# Minibinder variants against a bacterial DUF5615 protein

The target is a DUF5615 domain-containing protein from bacteria.

Target sequence: MKLLFDENISYRVAKKLEPVTECLHVSRSGLKMPAKDAQIWNFAKKNNYIIVTFDEDFEDMSNLYGFPPKVILLRFGNSSTQELVEKLTFKLPEIKQFYDSEVYGLLEMF

Starting binder: NVFEKVREFLAEYKKGKISPEDLLKFQNDKRKEFREYIREKAKGENIERIRKRYLREFRELLRELVEEYAAQ

Predicted structure:
Amino acid sequence: MKLLFDENISYRVAKKLEPVTECLHVSRSGLKMPAKDAQIWNFAKKNNYIIVTFDEDFEDMSNLYGFPPKVILLRFGNSSTQELVEKLTFKLPEIKQFYDSEVYGLLEMF
Amino acid sequence: NVFEKVREFLAEYKKGKISPEDLLKFQNDKRKEFREYIREKAKGENIERIRKRYLREFRELLRELVEEYAAQ
Repeated sequence: MKLLFDENISYRVAKKLEPVTECLHVSRSGLKMPAKDAQIWNFAKKNNYIIVTFDEDFEDMSNLYGFPPKVILLRFGNSSTQELVEKLTFKLPEIKQFYDSEVYGLLEMF
Repeated sequence: NVFEKVREFLAEYKKGKISPEDLLKFQNDKRKEFREYIREKAKGENIERIRKRYLREFRELLRELVEEYAAQ
């Protein structure tokens, strides 16, 4: 299970989650920055990442194309870096169940 | 069409409770149906504009369903 954080999520979130789950921030993907949504989508698909994002454009792509890649859409309100790390850490079991699903390609987290 | 099915489900949902599992299954089934619908509707010129409009409308309609569920 590998998580890819888009550019709208702080790099620090990915860094703080590295000890507990395999993850990558898009700024470290080798894609030319700023990366277009389609490039992030194709990178995640090719490299077996789950996209973690606040951006409804990836929800739209999931609705249009399905999975892979799977998408986690964060619907948290205003959250600090630390709050986001804590919420994602607490939710890791749910994310693992989502990763294992053969039916669901979009997970909305509130 | 898939939009009509979602609107009908929303109207029936307001009359009674639906389990979280039933809501999730319904959304997933309608996403699959939407892909078929958009393939037929987004043909010819302005395909990107048509896709963006229907994607936004579909997302907003599904969002309304989740909000109605959360309000109960």

All structures and binding changes described here are computational predictions, not laboratory observations.

## Leucine in place of Phe58

Q: The starting binder is our initial reference for comparison, and its Phe58, in helix 3, rests against the target's Asn63. What does leucine do here?

A: Computed binding goes down, and the reference stays. The mutant has no reliable placement on the target, but the smaller leucine probably fills this space less well.

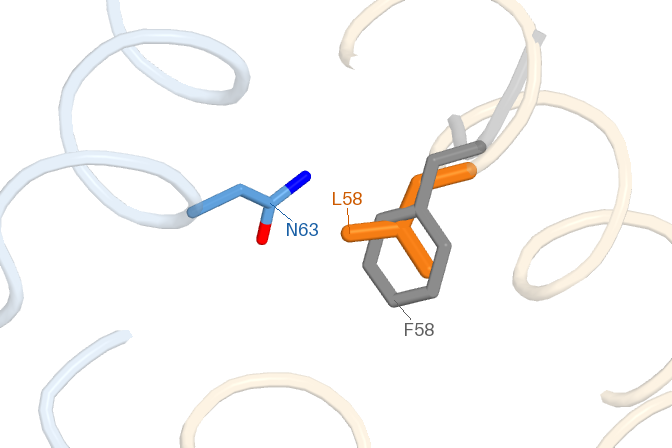
Leucine (orange) in place of the binder's Phe58 (gray), with target Asn63 (blue). Each close-up shows one of several predicted models, with close polar atoms joined by dashes; the text goes by what most predictions agree on, which may be fewer bonds.

## Threonine in place of Arg31

Q: In binder helix 2, Arg31 lies against the target's Asn63 and hydrogen-bonds to it. How does threonine compare?

A: Computed binding goes down, so arginine stays. The new contacts are uncertain; threonine can form hydrogen bonds but may be too short to make this one.

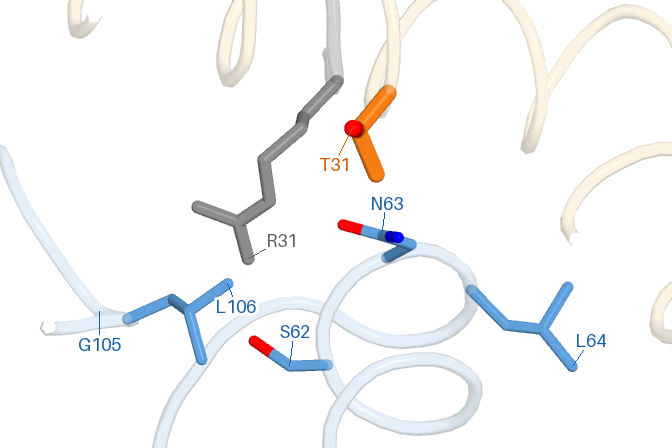
Threonine in place of Arg31, overlaid on the reference pose near target Asn63 and Leu106.

## Leucine in place of Arg31, lysine in place of Leu55

Q: Binder Arg31 hydrogen-bonds to target Asn63, while Leu55, in binder helix 3, touches target Asp60 and Leu64. What if both change?

A: The pair sends computed binding down and is dropped. No dependable pose emerges. Leucine's side chain cannot hydrogen-bond and lysine adds charge beside a nonpolar residue, so either could be responsible.

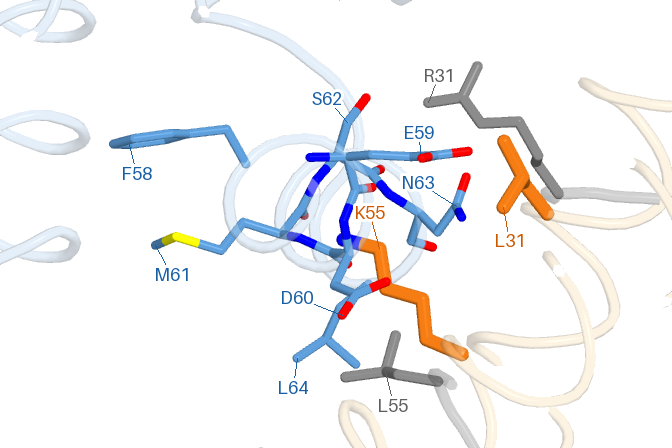
Leucine and lysine in place of Arg31 and Leu55, overlaid on the reference pose near target Asp60, Asn63 and Leu64.

## Leucine in place of Ala70

Q: Ala70, in binder helix 3, makes no lasting target contact. What does a larger side chain do?

A: Computed binding goes up, and this mutant becomes the reference. Leucine reaches the target's Phe110, probably covering hydrophobic surface that alanine leaves exposed.

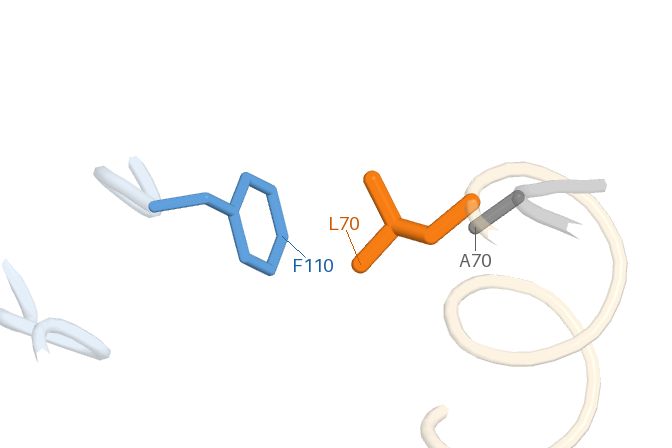
Leucine in place of Ala70, with target Phe110.

## Histidine in place of Arg35

Q: From binder helix 2, Arg35 hydrogen-bonds to the backbone of target Ser62 and Asn63 and touches Asn63, Leu64 and Tyr65. What happens with histidine?

A: Computed binding goes down sharply, and arginine is kept. The pose is unresolved, but histidine likely lacks the reach to bond with that backbone.

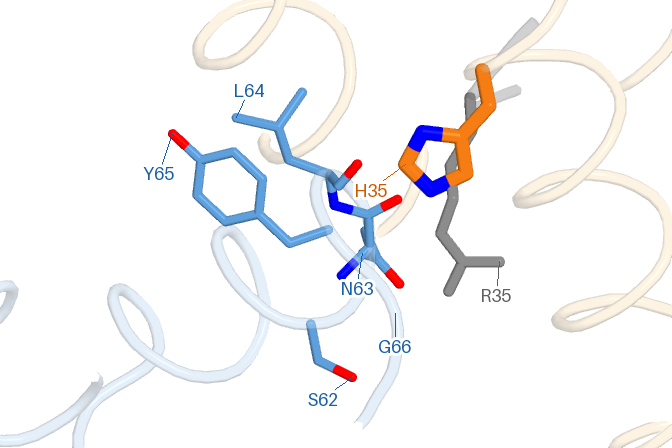
Histidine in place of Arg35, overlaid on the reference pose along target Ser62 to Gly66.

## Tyrosine in place of Arg59

Q: Arg59, in binder helix 3, sits against the target's Glu56, Glu59 and Asp60, forming salt bridges with Glu56 and Asp60. How does tyrosine fare?

A: Computed binding goes far down, leaving the reference unchanged. Although the mutant's contacts are unclear, a neutral ring presumably suits this acidic patch less than a positive charge.

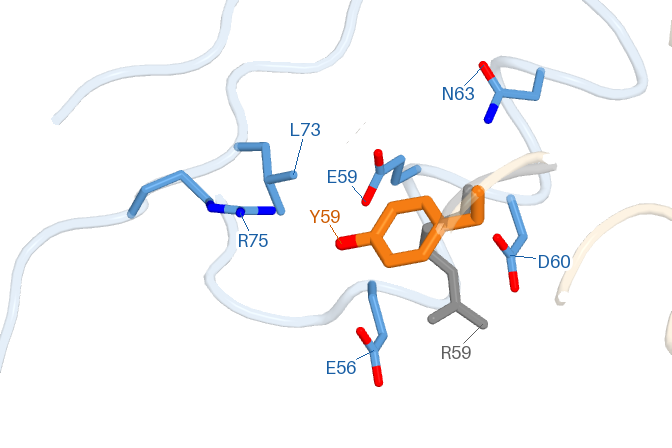
Tyrosine in place of Arg59, overlaid on the reference pose near target Glu56, Glu59 and Asp60.

## Leucine in place of Phe58, with Leu70 present

Q: Binder Phe58 still meets target Asn63. What does leucine do in the updated reference?

A: It takes computed binding down steeply, so phenylalanine remains. Again there is no trustworthy pose, and losses in both backgrounds suggest that the broad ring matters.

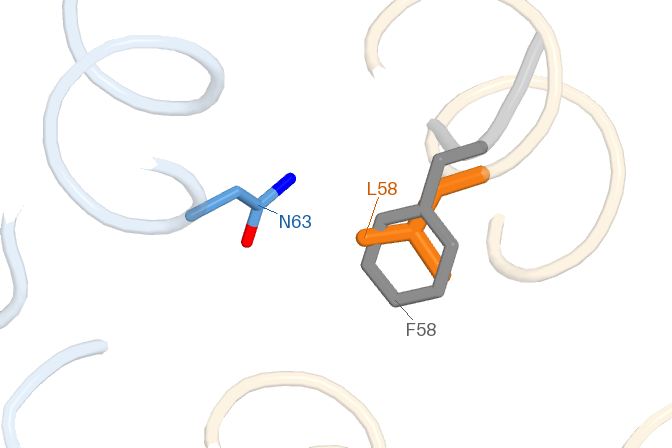
Leucine in place of Phe58, beside target Asn63.

## Phenylalanine in place of Asn28, valine in place of Leu70

Q: Asn28, in binder helix 2, touches target Tyr104, and binder Leu70 touches target Phe110. What follows from replacing both?

A: Computed binding goes down a long way, and neither replacement is kept. Phenylalanine may crowd its site or valine may fall short, but the geometry is uncertain and their effects cannot be separated.

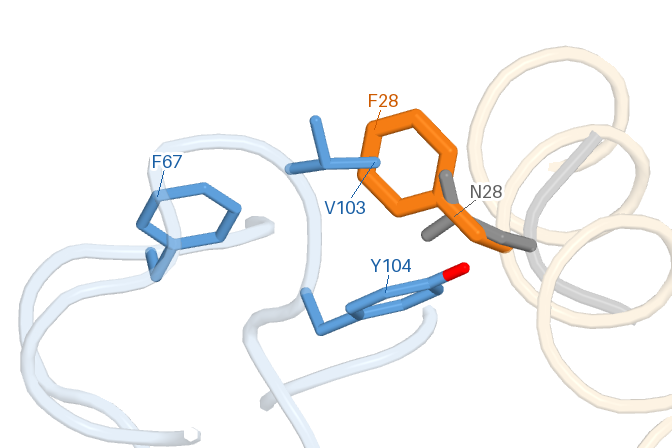
Phenylalanine in place of Asn28, with target Phe67, Val103 and Tyr104.

## Alanine in place of Phe34

Q: Phe34, in binder helix 2, only grazes target Asn63. What does trimming it to alanine do?

A: Computed binding goes down heavily, and the reference holds. The mutant cannot be placed with confidence. So faint a contact hardly explains the loss; the ring may instead support the binder's own helices.

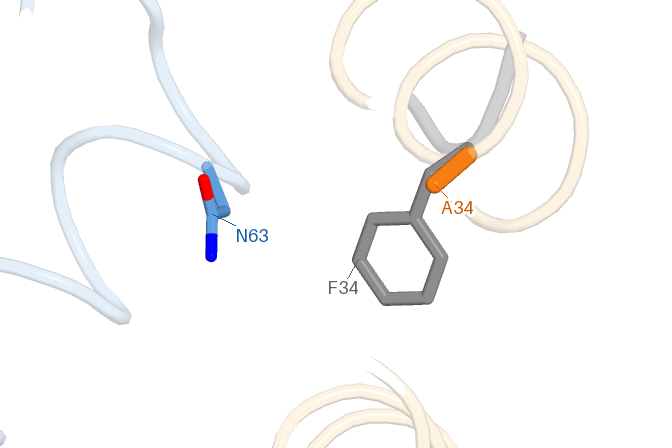
Alanine in place of Phe34, with target Asn63.

## Methionine in place of Tyr13

Q: Tyr13, in binder helix 1, has no consistent contact with the target. What is the effect of methionine?

A: Computed binding goes up by a wide margin, making this the reference. Methionine makes no steady contact either, so contacts do not explain the gain. Better packing within the binder is one possibility.

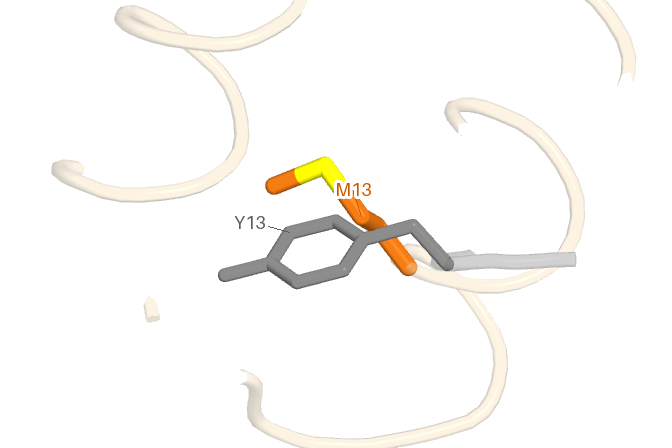
Methionine in place of the binder's Tyr13.

## Tyrosine in place of Arg35

Q: Binder Arg35 bonds to the backbone of target Ser62 and Asn63 and leans on Asn63 and Leu64. How does tyrosine compare?

A: Down goes computed binding, by a lot, and arginine stays. The pose is uncertain, but like histidine, tyrosine probably cannot mimic arginine's flexible reach and multiple hydrogen-bond donors.

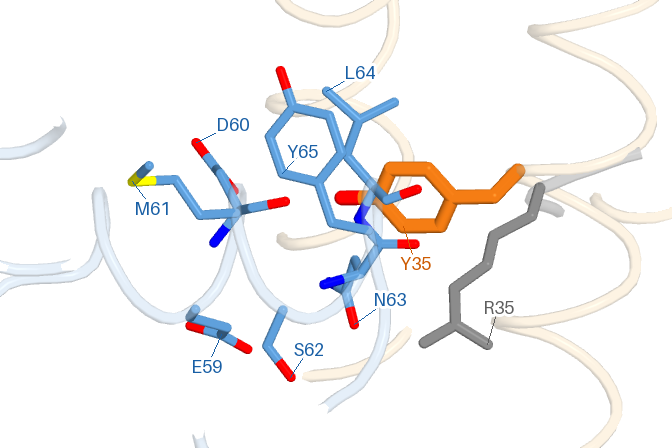
Tyrosine in place of Arg35, overlaid on the reference pose near target Ser62, Asn63 and Leu64.

## Methionine in place of Arg63

Q: Arg63, in binder helix 3, forms salt bridges with target Glu59 and Glu108 but also touches the target's like-charged Arg75. What does neutral methionine do?

A: Computed binding goes down sharply, and the mutant is set aside. Methionine still touches target Arg75 but loses the salt bridges, which likely outweigh any repulsion. Elsewhere, binder Arg35 gains contact with target Gly66, and binder Asn28 loses its hydrogen bond to the backbone of target Val103.

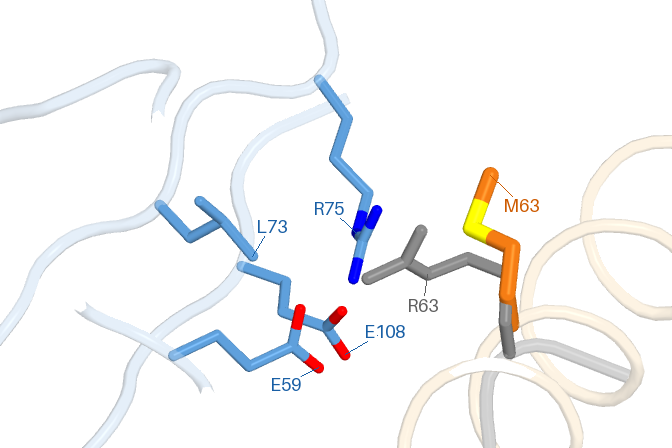
Methionine in place of Arg63, with target Glu59, Arg75 and Glu108.

## Lysine in place of Leu55

Q: Binder Leu55 nestles against target Asp60 and Leu64. What does lysine do on its own?

A: Computed binding goes far down, so leucine is retained. No clear pose results, but burying a charge against target Leu64 may cost more than pairing with Asp60 could return.

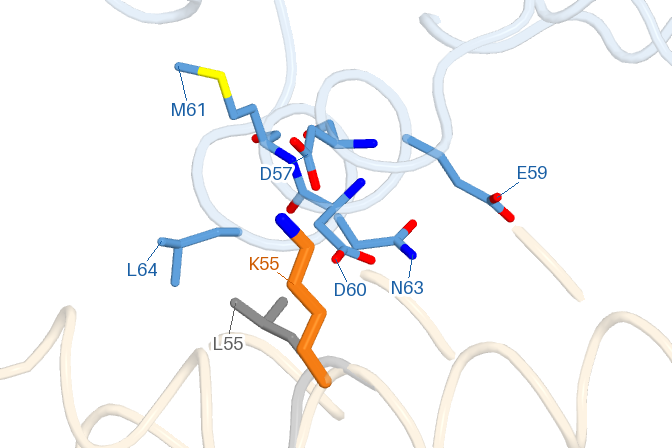
Lysine in place of Leu55, overlaid on the reference pose near target Asp60 and Leu64.

## Isoleucine in place of Phe34

Q: Binder Phe34 just brushes target Asn63. What happens with isoleucine?

A: Computed binding holds about level, and the reference stays. Isoleucine settles against Asn63. Binder Arg51 gains a salt bridge with target Asp57 and contact with target Asp60, against which binder Arg59 no longer packs. Given the alanine result, hydrophobic bulk seems to matter here more than aromaticity.

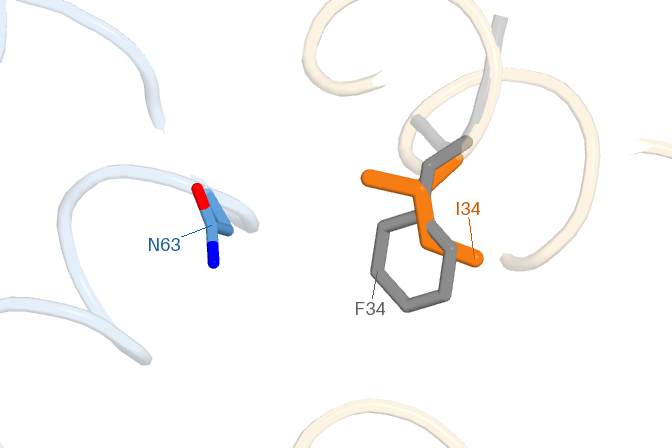
Isoleucine in place of Phe34, with target Asn63.

## Isoleucine in place of Val66

Q: Val66, in binder helix 3, touches target Phe110. Does the slightly larger isoleucine change anything?

A: Computed binding barely moves, so valine stays. Isoleucine meets the same ring, and its extra carbon apparently adds little.

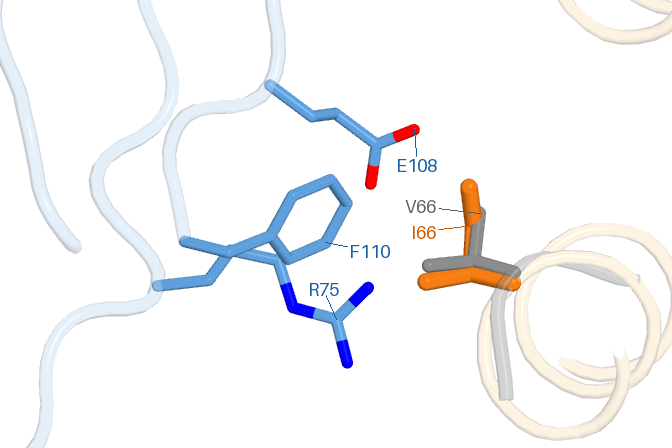
Isoleucine in place of Val66, with target Arg75, Glu108 and Phe110.

## Lysine in place of Pro20, leucine in place of Tyr54

Q: Neither Pro20, in binder helix 2, nor Tyr54, in helix 3, steadily touches the target. What does replacing both do?

A: Computed binding goes up, and both replacements enter the reference. Lys20 forms a salt bridge with target Glu94 and touches target Phe110, despite the target's positive Lys91 nearby. Leu54 makes no lasting contact.

Binder Arg35 and Tyr69 gain contacts with target Gly66 and Phe110, respectively, while binder Leu24 and Arg59 stop packing against target Tyr104 and Asp60. The salt bridge may help, but neither replacement can be credited alone.

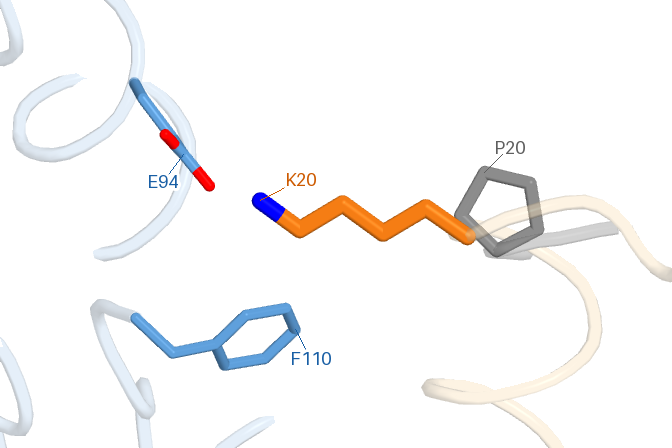
Lysine in place of Pro20, with target Glu94 and Phe110.

## Tryptophan in place of Arg31

Q: Binder Arg31 now lies against target Asn63 and Leu106, still hydrogen-bonding to Asn63. How does tryptophan fare?

A: It drives computed binding far down and is discarded. The bound arrangement is unclear, but as with threonine, losing arginine's long polar reach is a plausible cause.

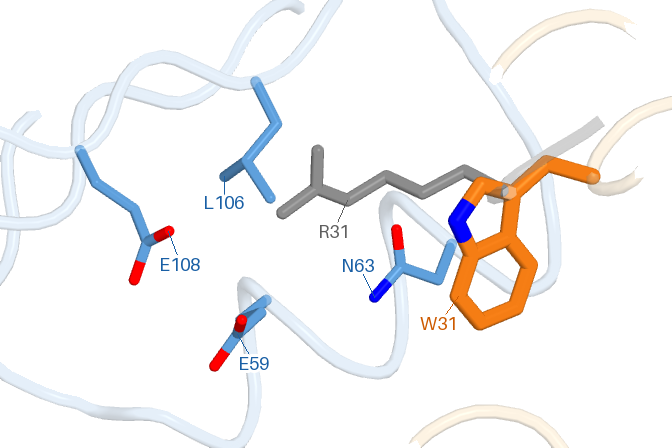
Tryptophan in place of Arg31, with target Asn63 and Leu106.

## Leucine in place of Lys25

Q: Lys25, in binder helix 2, lightly skims target Tyr104. What does leucine do there?

A: Computed binding is essentially unchanged, and lysine stays. Leucine's contact is just as faint, suggesting a peripheral position.

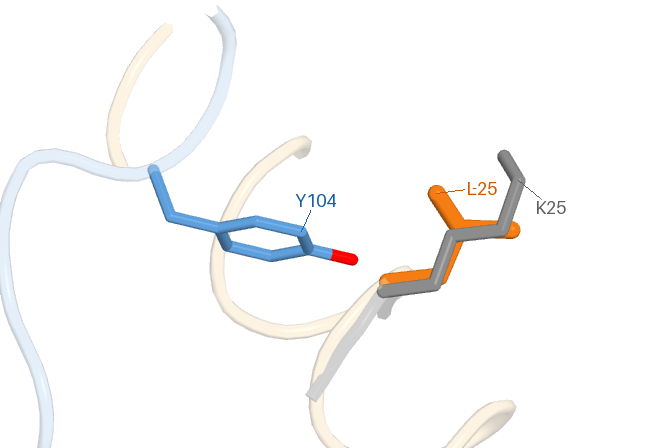
Leucine in place of Lys25, with target Tyr104.

## What this target wants from a binder

The best design carries methionine in place of Tyr13, lysine in place of Pro20, and leucines in place of Tyr54 and Ala70. Its computed binding is far above the starting binder's, and its interface is confidently predicted.

Best binder: NVFEKVREFLAEMKKGKISKEDLLKFQNDKRKEFREYIREKAKGENIERIRKRLLREFRELLRELVEEYLAQ

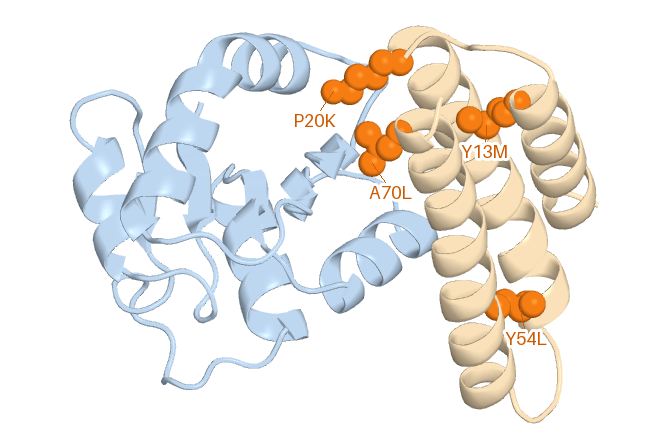
The whole complex, with the target pale blue, the binder pale orange and the side chains that differ from the start as orange spheres.

The predictions favor arginines at binder positions 31 and 35, to hydrogen-bond around target Ser62 and Asn63, and at 59 and 63, to pair with the acidic patch of target Glu56, Glu59 and Asp60.

They also favor hydrophobic support from the binder: Phe58 against target Asn63, Leu55 against target Leu64, phenylalanine or isoleucine at 34, and Leu70 with valine or isoleucine at 66 against target Phe110. Binder Met13 is favored without a clear interface role, and Lys20 and Leu54 as a pair.

By the same predictions, avoid trading those arginines for neutral side chains, putting lysine at 55, shrinking Phe58 to leucine or Phe34 to alanine, or combining phenylalanine at 28 with valine at 70.